# Antibody mutations against a DUF2288 domain-containing protein

The target is a DUF2288 domain-containing protein from Bacteriovoracales.

Target sequence: MSKELKDKLKEEIDQASWAMLEDHYKRGAVFLVNKVELEDVGVALATDDTQKVKLWLDNEELVKVDEPHQKEWEKTANEKNFKFLIIQPYVLIQLLN

Starting Fv, numbered sequentially along each chain: VH: QVQLVQSGAEVKKPGSSVKVSCEASGVTFKYEAFSWVRQAPGQGLEWMGGIAIYSGLTNYAQKFQGRVTITADGLTSTVYMELSRLRSEDTAVYFCARILGFRSGGLGALAIWGQGTMVTVSA VL: DIQMTQSPSSLSASVGDRVTITCRASQSVDYQLNWYQQKPGKAPSLLIFSATLLRSGVPSRFSGSGSGTDFTLTISSLQPEDFATYYCQQDASSPQTFGQGTKVEIK

Backbone model:
């Protein structure tokens, strides 16, 4: 089940600029995924795996995007610097490179 | 790579039924969700209903309630739309479309569309 | 049902023009608003989803804005291949209603 769901979510990862994400940031929906695979966080959210999500929040692998991020990323707002995955209501992002 | 291939054009008499198929390839079918949308000649797009395969949940527009049935066959990765008691105003191109993302409710953006199936209803 | 009203119904513009199409929902759909392009004889294609997120492969001259009830699709510099009909659609509630469409014609 979870491997198959992971493969589906991986297919739906796309790229975005900060300009595309900004309104979602303003509604508090944007979360940064650092080194963990984006689709692994997606599966955990989709299956309500609260233990994994809490672990990643505690160790800062999953971080709510805040003002310092916004200030940095608006400098290149129109460049596609992120990959993203939507697990409603959240928008999960990860830096390219 | 996801592709949706629909069954061929049909000519039907008023009062009959039509069943249009939509075969999905390149997917893990059980995690998919699909919508059916129609377009009468020269008209806009009209949402008819949808199905989320994982939950089995279906949604139908009230306009089509009692006349439309959306089903799926996991063995063939095929979604079906059946419309009964056909009238001349049901003449349209019928599209299936894959819903973006994992959606347990069967609502979402329509990312990949089938080629369309023309259904003509005439006496 | 949530009614979606597009404005204008049609427009004529020249290559290079900035084109703006609006979509109004009869009640709030938050960010759950999609835009599609349809060329004659073809299935629609998804341009923008979640109000502002551009589909992969869609030119950057397309952008979306708005939330709640009022939404805008913008083409910053119209190209000959953008001659098409554009539809908005909400996905917040069943039925997932479409706007009536906006036909964009090259002047």
């Amino acid at each position: 089940m979870s491997k198959e769901l992971k493969d589906k979510l991986k297919e739906e990862i796309d790229q975005a600029s900060w300009a595309m994400l900004e309104d979602h940031y303003k509604r508090g929906a944007v979360f940064l995924v650092n080194k963990v695979e984006l689709e692994d966080v997606g599966v955990a959210l989709a299956t309500d795996d609260t233990q994994k999500v809490k672990l990643w929040l505690d160790n800062e692998e999953l971080v709510k995007v805040d003002e310092p991020h916004q200030k940095e990323w608006e400098k290149t707002a129109n460049e596609k610097n992120f990959k993203f995955l939507i697990i409603q209501p959240y928008v999960l992002i990860q830096l390219l490179n | 790579q996801v592709q949706l291939v629909q069954s061929g054009a049909e000519v039907k008499k008023p009062g009959s039924s039509v069943k249009v198929s939509c075969e999905a390839s390149g997917v893990t079918f059980k995690y998919e969700a699909f919508s059916w949308v129609r377009q009468a000649p020269g008209q806009g797009l009209e949402w008819m209903g949808g199905i989320a395969i994982y939950s089995g949940l279906t949604n139908y527009a009230q306009k089509f309630q009692g006349r439309v049935t959306i089903t799926a066959d996991g063995l063939t990765s095929t979604v079906y739309m059946e419309l009964s008691r056909l009238r001349s105003e049901d003449t349209a191109v019928y599209f299936c479309a894959r819903i973006l993302g994992f959606r347990s409710g069967g609502l979402g953006a329509l990312a990949i569309w089938g080629q369309g199936t023309m259904v003509t209803v005439s006496a | 049902d949530i009614q979606m009203t597009q404005s204008p119904s049609s427009l004529s513009a020249s290559v290079g023009d900035r084109v703006t199409i609006t979509c109004r929902a009869s009640q709030s759909v938050d960010y759950q608003l999609n835009w599609y392009q349809q060329k004659p004889g073809k299935a629609p294609s998804l341009l923008i989803f979640s109000a502002t997120l551009l589909r992969s492969g869609v030119p950057s001259r397309f952008s979306g804005s708005g939330s709640g009830t009022d939404f805008t699709l913008t083409i910053s510099s119209l190209q000959p291949e953008d001659f098409a009909t554009y539809y908005c659609q909400q996905d917040a509630s069943s039925p997932q209603t479409f706007g009536q469409g906006t036909k964009v014609e090259i002047k």

All structures and binding outcomes here are computed, not measured.

## VH lysine 30 to asparagine

How does this mutation change predicted binding?

Prediction: It boosts binding. In CDR-H1, Lys30 forms a salt bridge with target Glu4, whereas Asn30 makes no lasting contact. The bridge appears dispensable, though its loss does not explain the gain. Asn30 is carried forward.

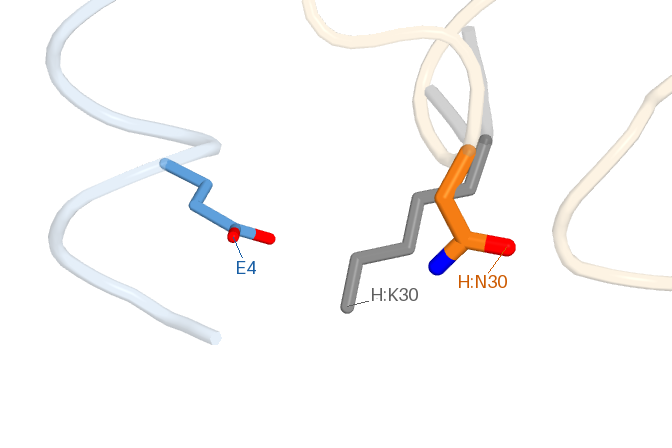
VH lysine 30 to asparagine near target Glu4, with the old side chain gray, the new orange and target residues blue. Only one of the repeated predictions is pictured each time, with dashes for its possible hydrogen bonds; the text follows the consensus of the predictions, so the two can differ.

## VH tyrosine 54 to phenylalanine

Is the binder predicted to bind better with this mutation?

Prediction: No, worse. Tyr54 in CDR-H2 only grazes target Met1. Without its hydroxyl, the mutant cannot be placed reliably, so the cause is unclear. Tyr54 stays.

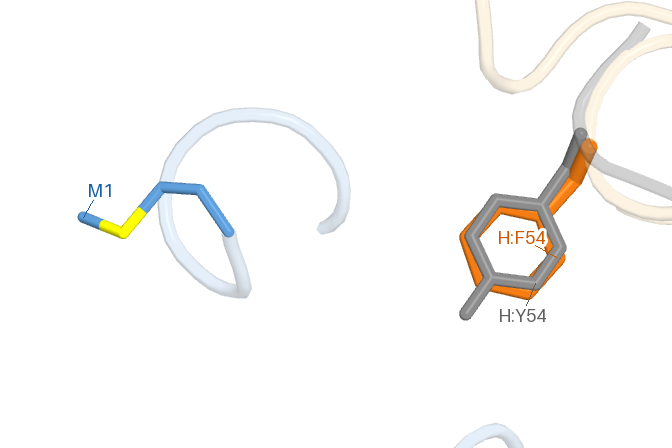
VH tyrosine 54 to phenylalanine near target Met1.

## VH tyrosine 31 to serine

What does this mutation do to predicted affinity?

Prediction: Nothing meaningful. Tyr31 in CDR-H1 hydrogen-bonds to the target's Met1 backbone and rests against Met1, Glu4, Leu5 and Lys8. Serine merely brushes them, suggesting that the ring brings little net benefit. The running best is unchanged.

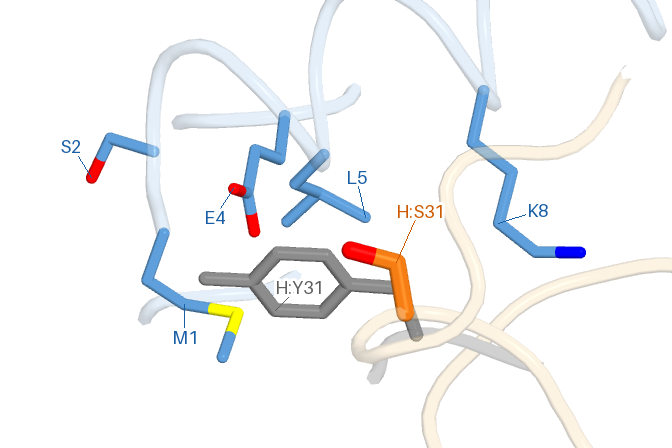
VH tyrosine 31 to serine near target Met1, Glu4, Leu5 and Lys8.

## VH arginine 98 to asparagine and VL tyrosine 31 to glutamate

With both mutations, would the modelled binder hold on more firmly?

Prediction: No, far less firmly. Arg98 in CDR-H3 pairs with target Glu12, despite lying near the positive Lys8, while VL Tyr31 in CDR-L1 leans on target His24 and Arg27. The mutant has no dependable pose, and either mutation could be responsible. Neither is kept.

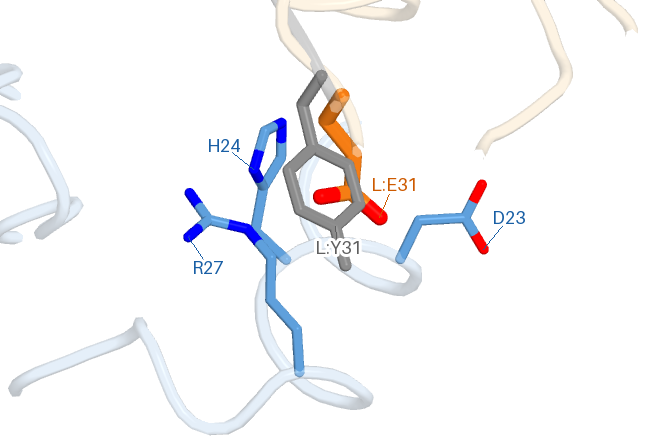
VL tyrosine 31 to glutamate near target Asp23, His24 and Arg27.

## VH leucine 100 to lysine and VH phenylalanine 102 to valine

Rate this CDR-H3 pair for predicted binding: helps, hurts or neutral?

Prediction: Helps. Leu100 only rests against target Glu12, but Lys100 forms a salt bridge with it, while VH Arg98 loses its own. Phe102 touches target Leu5 and Ala46; the smaller Val102 settles against the helix at Leu5, Lys8 and Leu9. Charge pairing, fit or both may contribute. Both mutations join the running best.

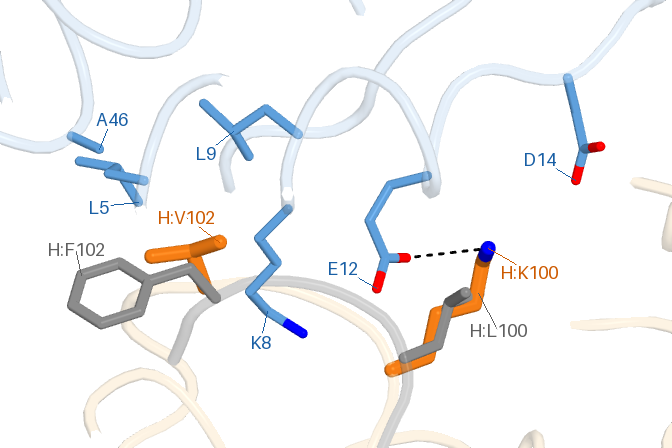
VH leucine 100 to lysine and phenylalanine 102 to valine near target Leu5, Lys8, Leu9, Glu12 and Ala46.

## VL leucine 54 to tyrosine

Might this mutation weaken predicted binding?

Prediction: Not weaker, just equivalent. Both side chains lie against target Met20 from CDR-L2, so extra bulk seems to add little, even though VL Ser56 gains a hydrogen bond to target Asp14. Leu54 stays.

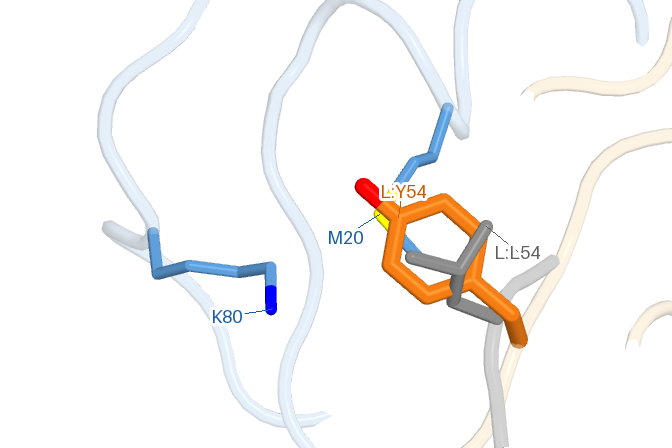
VL leucine 54 to tyrosine near target Met20 and Lys80.

## VH tyrosine 31 to leucine

How does this mutation alter modelled binding?

Prediction: It strengthens binding. In the running best, Tyr31 contacts target Glu4 and Leu5. Leucine meets Met1, Glu4 and Lys8 instead, while VH Glu32 stops packing against Lys8. A medium-sized aliphatic side chain may fit these residues' nonpolar portions better than a ring or a short serine. Leu31 is kept.

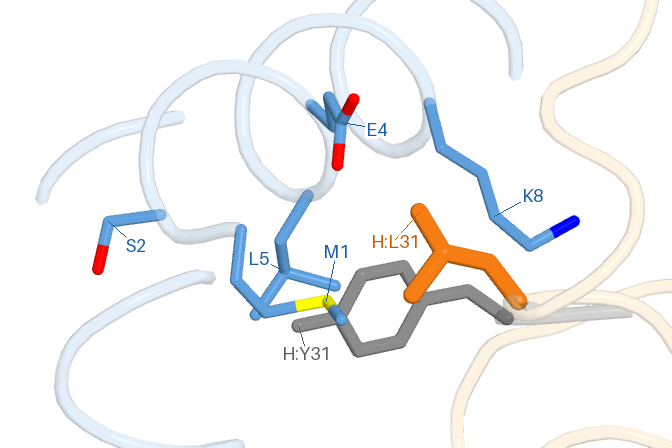
VH tyrosine 31 to leucine near target Met1, Glu4, Leu5 and Lys8.

## VL leucine 54 to glutamine

Is the target expected to be bound better with this mutation?

Prediction: Yes, better. Glutamine keeps leucine's contact with target Met20 and hydrogen-bonds to Lys80 in a target loop. VH Lys100 also gains a salt bridge with target Asp14. The flexible amide plausibly supplies a bond that neither leucine nor tyrosine makes. Gln54 is carried forward.

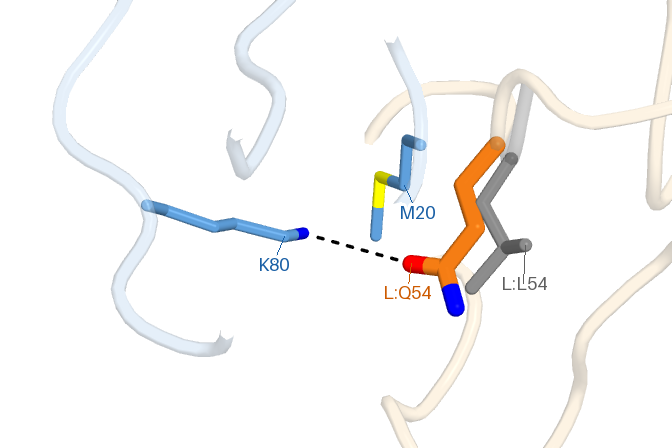
VL leucine 54 to glutamine near target Met20 and Lys80.

## VH leucine 31 to tyrosine

What happens to computed affinity with this mutation?

Prediction: It falls. Tyrosine hydrogen-bonds to the target's Met1 backbone and touches Glu4 and Leu5, but gives up leucine's packing against Met1 and Lys8. VH Lys100 gains a hydrogen bond to the target's Glu12 backbone. Leucine's fit apparently outweighs both bonds, and Leu31 stays.

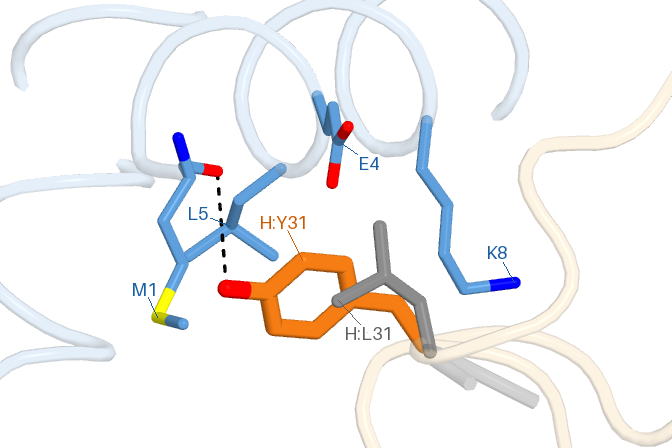
VH leucine 31 to tyrosine near target Met1, Glu4, Leu5 and Lys8.

## VL serine 50 to phenylalanine

Would this mutation give a firmer predicted hold?

Prediction: No, about as firm as before. Position 50 in CDR-L2 keeps its backbone hydrogen bond to target His24, and the ring adds contacts with His24, Arg27, Ile86, Gln88 and Val91. VL Gln32 gains a hydrogen bond to target Gln88, but VL Leu53 loses touch with His24. Gains and losses may cancel. Ser50 stays.

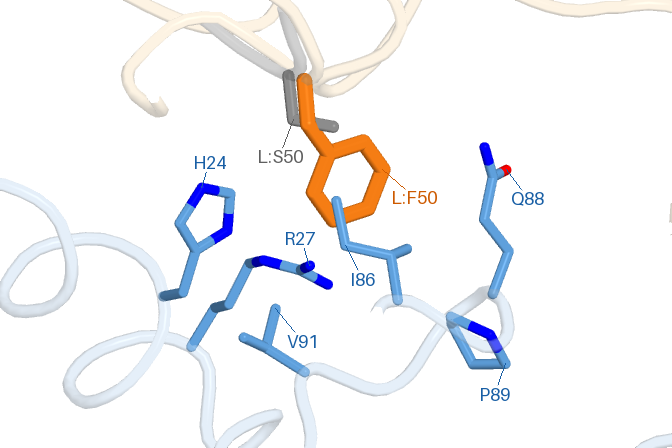
VL serine 50 to phenylalanine near target His24, Arg27, Ile86, Gln88 and Val91.

## VH arginine 98 to proline and VL serine 50 to glutamine

Does this pair help modelled binding, hurt it or leave it alone?

Prediction: It hurts. Proline forfeits Arg98's salt bridge, now with target Glu11. Gln50 keeps the backbone bond to target His24 and reaches Ile86, which VL Phe49 no longer touches. VH Leu31 loses target Lys8, while VL Ser56 gains a hydrogen bond to target Asp14. The missing bridge is a plausible cause, but this mutant cannot separate the mutations. Both are dropped.

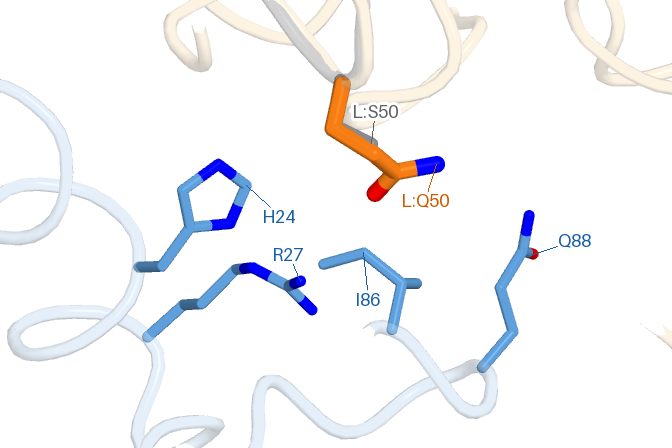
VL serine 50 to glutamine near target His24, Arg27, Ile86 and Gln88.

## VL leucine 53 to arginine

Could you tell me whether this mutation makes a weaker predicted binder?

Prediction: Yes, a far weaker one. Leu53 in CDR-L2 nestles between the target's helical Met20 and His24 and its strand residues Phe84 and Ile86. The mutant yields no trustworthy pose, probably because this largely hydrophobic patch cannot accommodate a long, charged side chain. Leu53 stays.

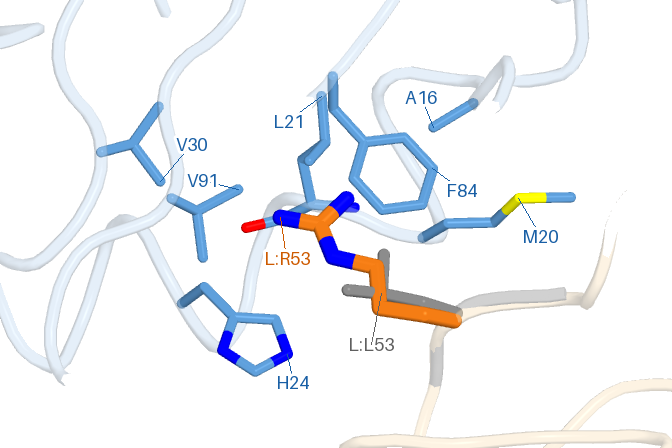
VL leucine 53 to arginine, overlaid on the earlier design's pose, near target Met20, His24 and Phe84.

## VL tyrosine 31 to isoleucine

How does this mutation affect predicted binding?

Prediction: It erodes binding. Both side chains contact target His24 and Arg27, so the contacts alone do not explain the loss. A flat aromatic ring may suit histidine and arginine better than a branched chain does. Tyr31 stays.

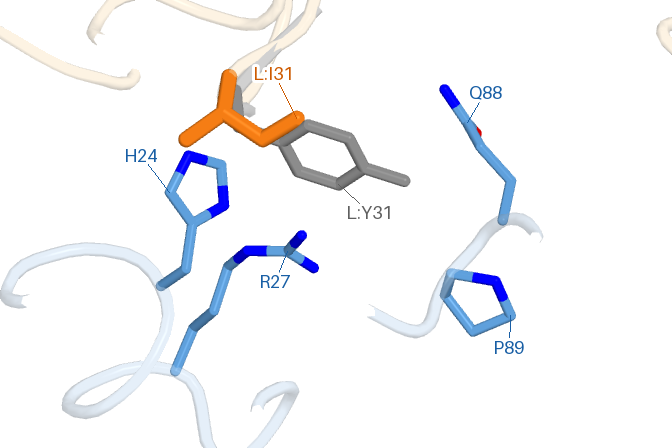
VL tyrosine 31 to isoleucine near target His24 and Arg27.

## VH arginine 98 to valine

Does the modelled binder bind better with this mutation?

Prediction: No, worse. Valine removes the positive charge near target Lys8, but also the salt bridge to Glu11, and makes no persistent contact. The bridge seems worth more than the repulsion costs, consistent with both paired mutants that replace Arg98. Arginine stays.

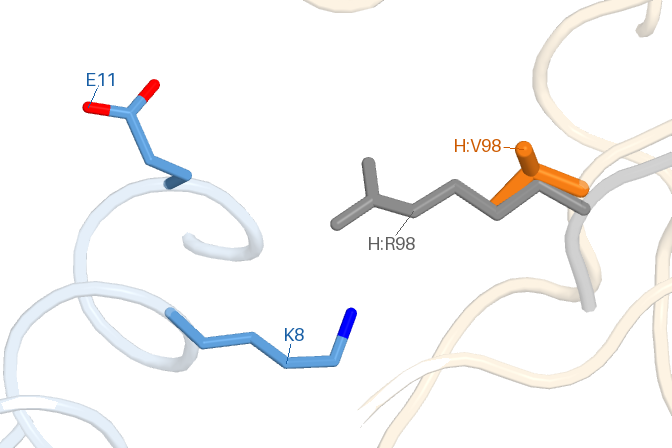
VH arginine 98 to valine near target Lys8 and Glu11.

## VH arginine 103 to threonine

What does this mutation do to expected affinity?

Prediction: Affinity holds steady. Arg103 in CDR-H3 touches target Ala46 and forms a salt bridge with Asp48; threonine keeps neither. VH Val102 also loses target Leu5, Lys8 and Leu9, while VH Leu31 picks up Leu5. The contacts do not explain why these losses cost so little. Arg103 stays.

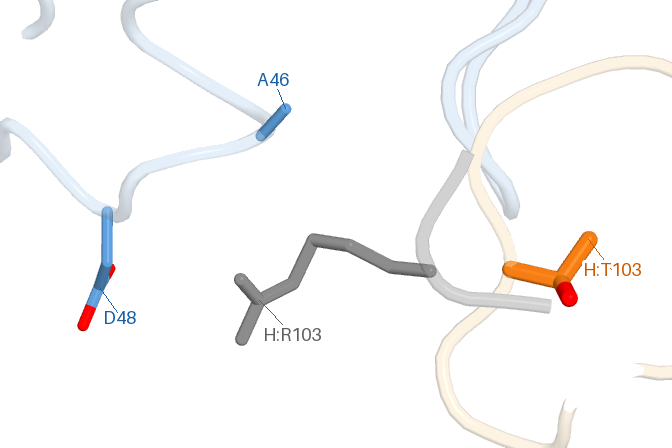
VH arginine 103 to threonine near target Ala46 and Asp48.

## VL serine 56 to alanine

With this mutation, would the predicted grip be firmer?

Prediction: No, about the same. Ser56 in CDR-L2 hydrogen-bonds through its backbone to target Asp14, which alanine only skims. That bond seems to contribute little. The running best is unchanged.

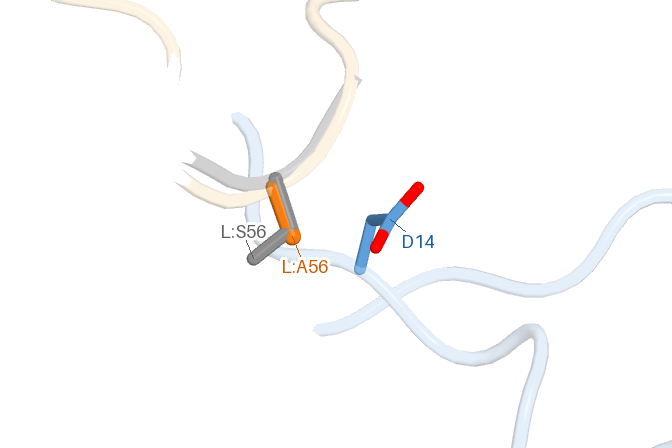
VL serine 56 to alanine near target Asp14.

## What the predictions favor

The overall best design carries VH Asn30, Leu31, Lys100 and Val102, plus VL Gln54. It is predicted to bind far better than the start, with a confidently modelled interface.

Final sequence: VH: QVQLVQSGAEVKKPGSSVKVSCEASGVTFNLEAFSWVRQAPGQGLEWMGGIAIYSGLTNYAQKFQGRVTITADGLTSTVYMELSRLRSEDTAVYFCARIKGVRSGGLGALAIWGQGTMVTVSA VL: DIQMTQSPSSLSASVGDRVTITCRASQSVDYQLNWYQQKPGKAPSLLIFSATLQRSGVPSRFSGSGSGTDFTLTISSLQPEDFATYYCQQDASSPQTFGQGTKVEIK

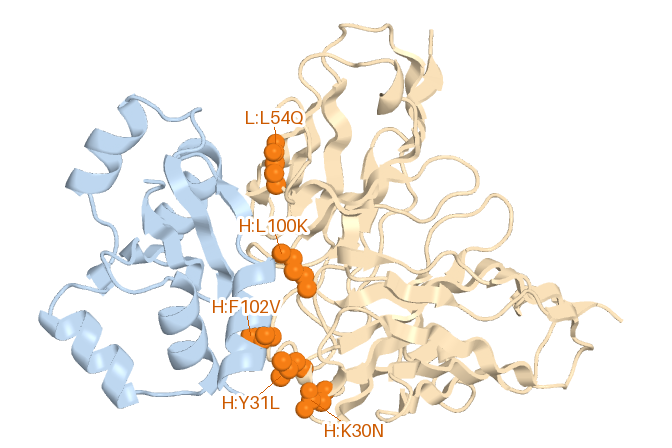
The final complex, with the target pale blue, the binder pale orange and side chains that differ from the start as orange spheres.

Along the target's first helix, the predictions favor leucine at VH 31 and asparagine over lysine at VH 30. The target's acidic Glu11 and Asp14 suit VH Arg98 and Lys100, although Lys100 is supported only together with Val102.

On the target's Met20, His24, Phe84 and Ile86 patch, they favor hydrophobic VL Leu53, with aromatic VL Tyr31 against target His24 and Arg27, and the amide of VL Gln54 reaching target Lys80. VL 50, VL 56 and VH 103 tolerate the single mutations tried.

The predictions argue against arginine at VL 53, replacing VH Arg98, and giving up tyrosine at VL 31 or VH 54. Extra contacts alone do not guarantee better predicted binding.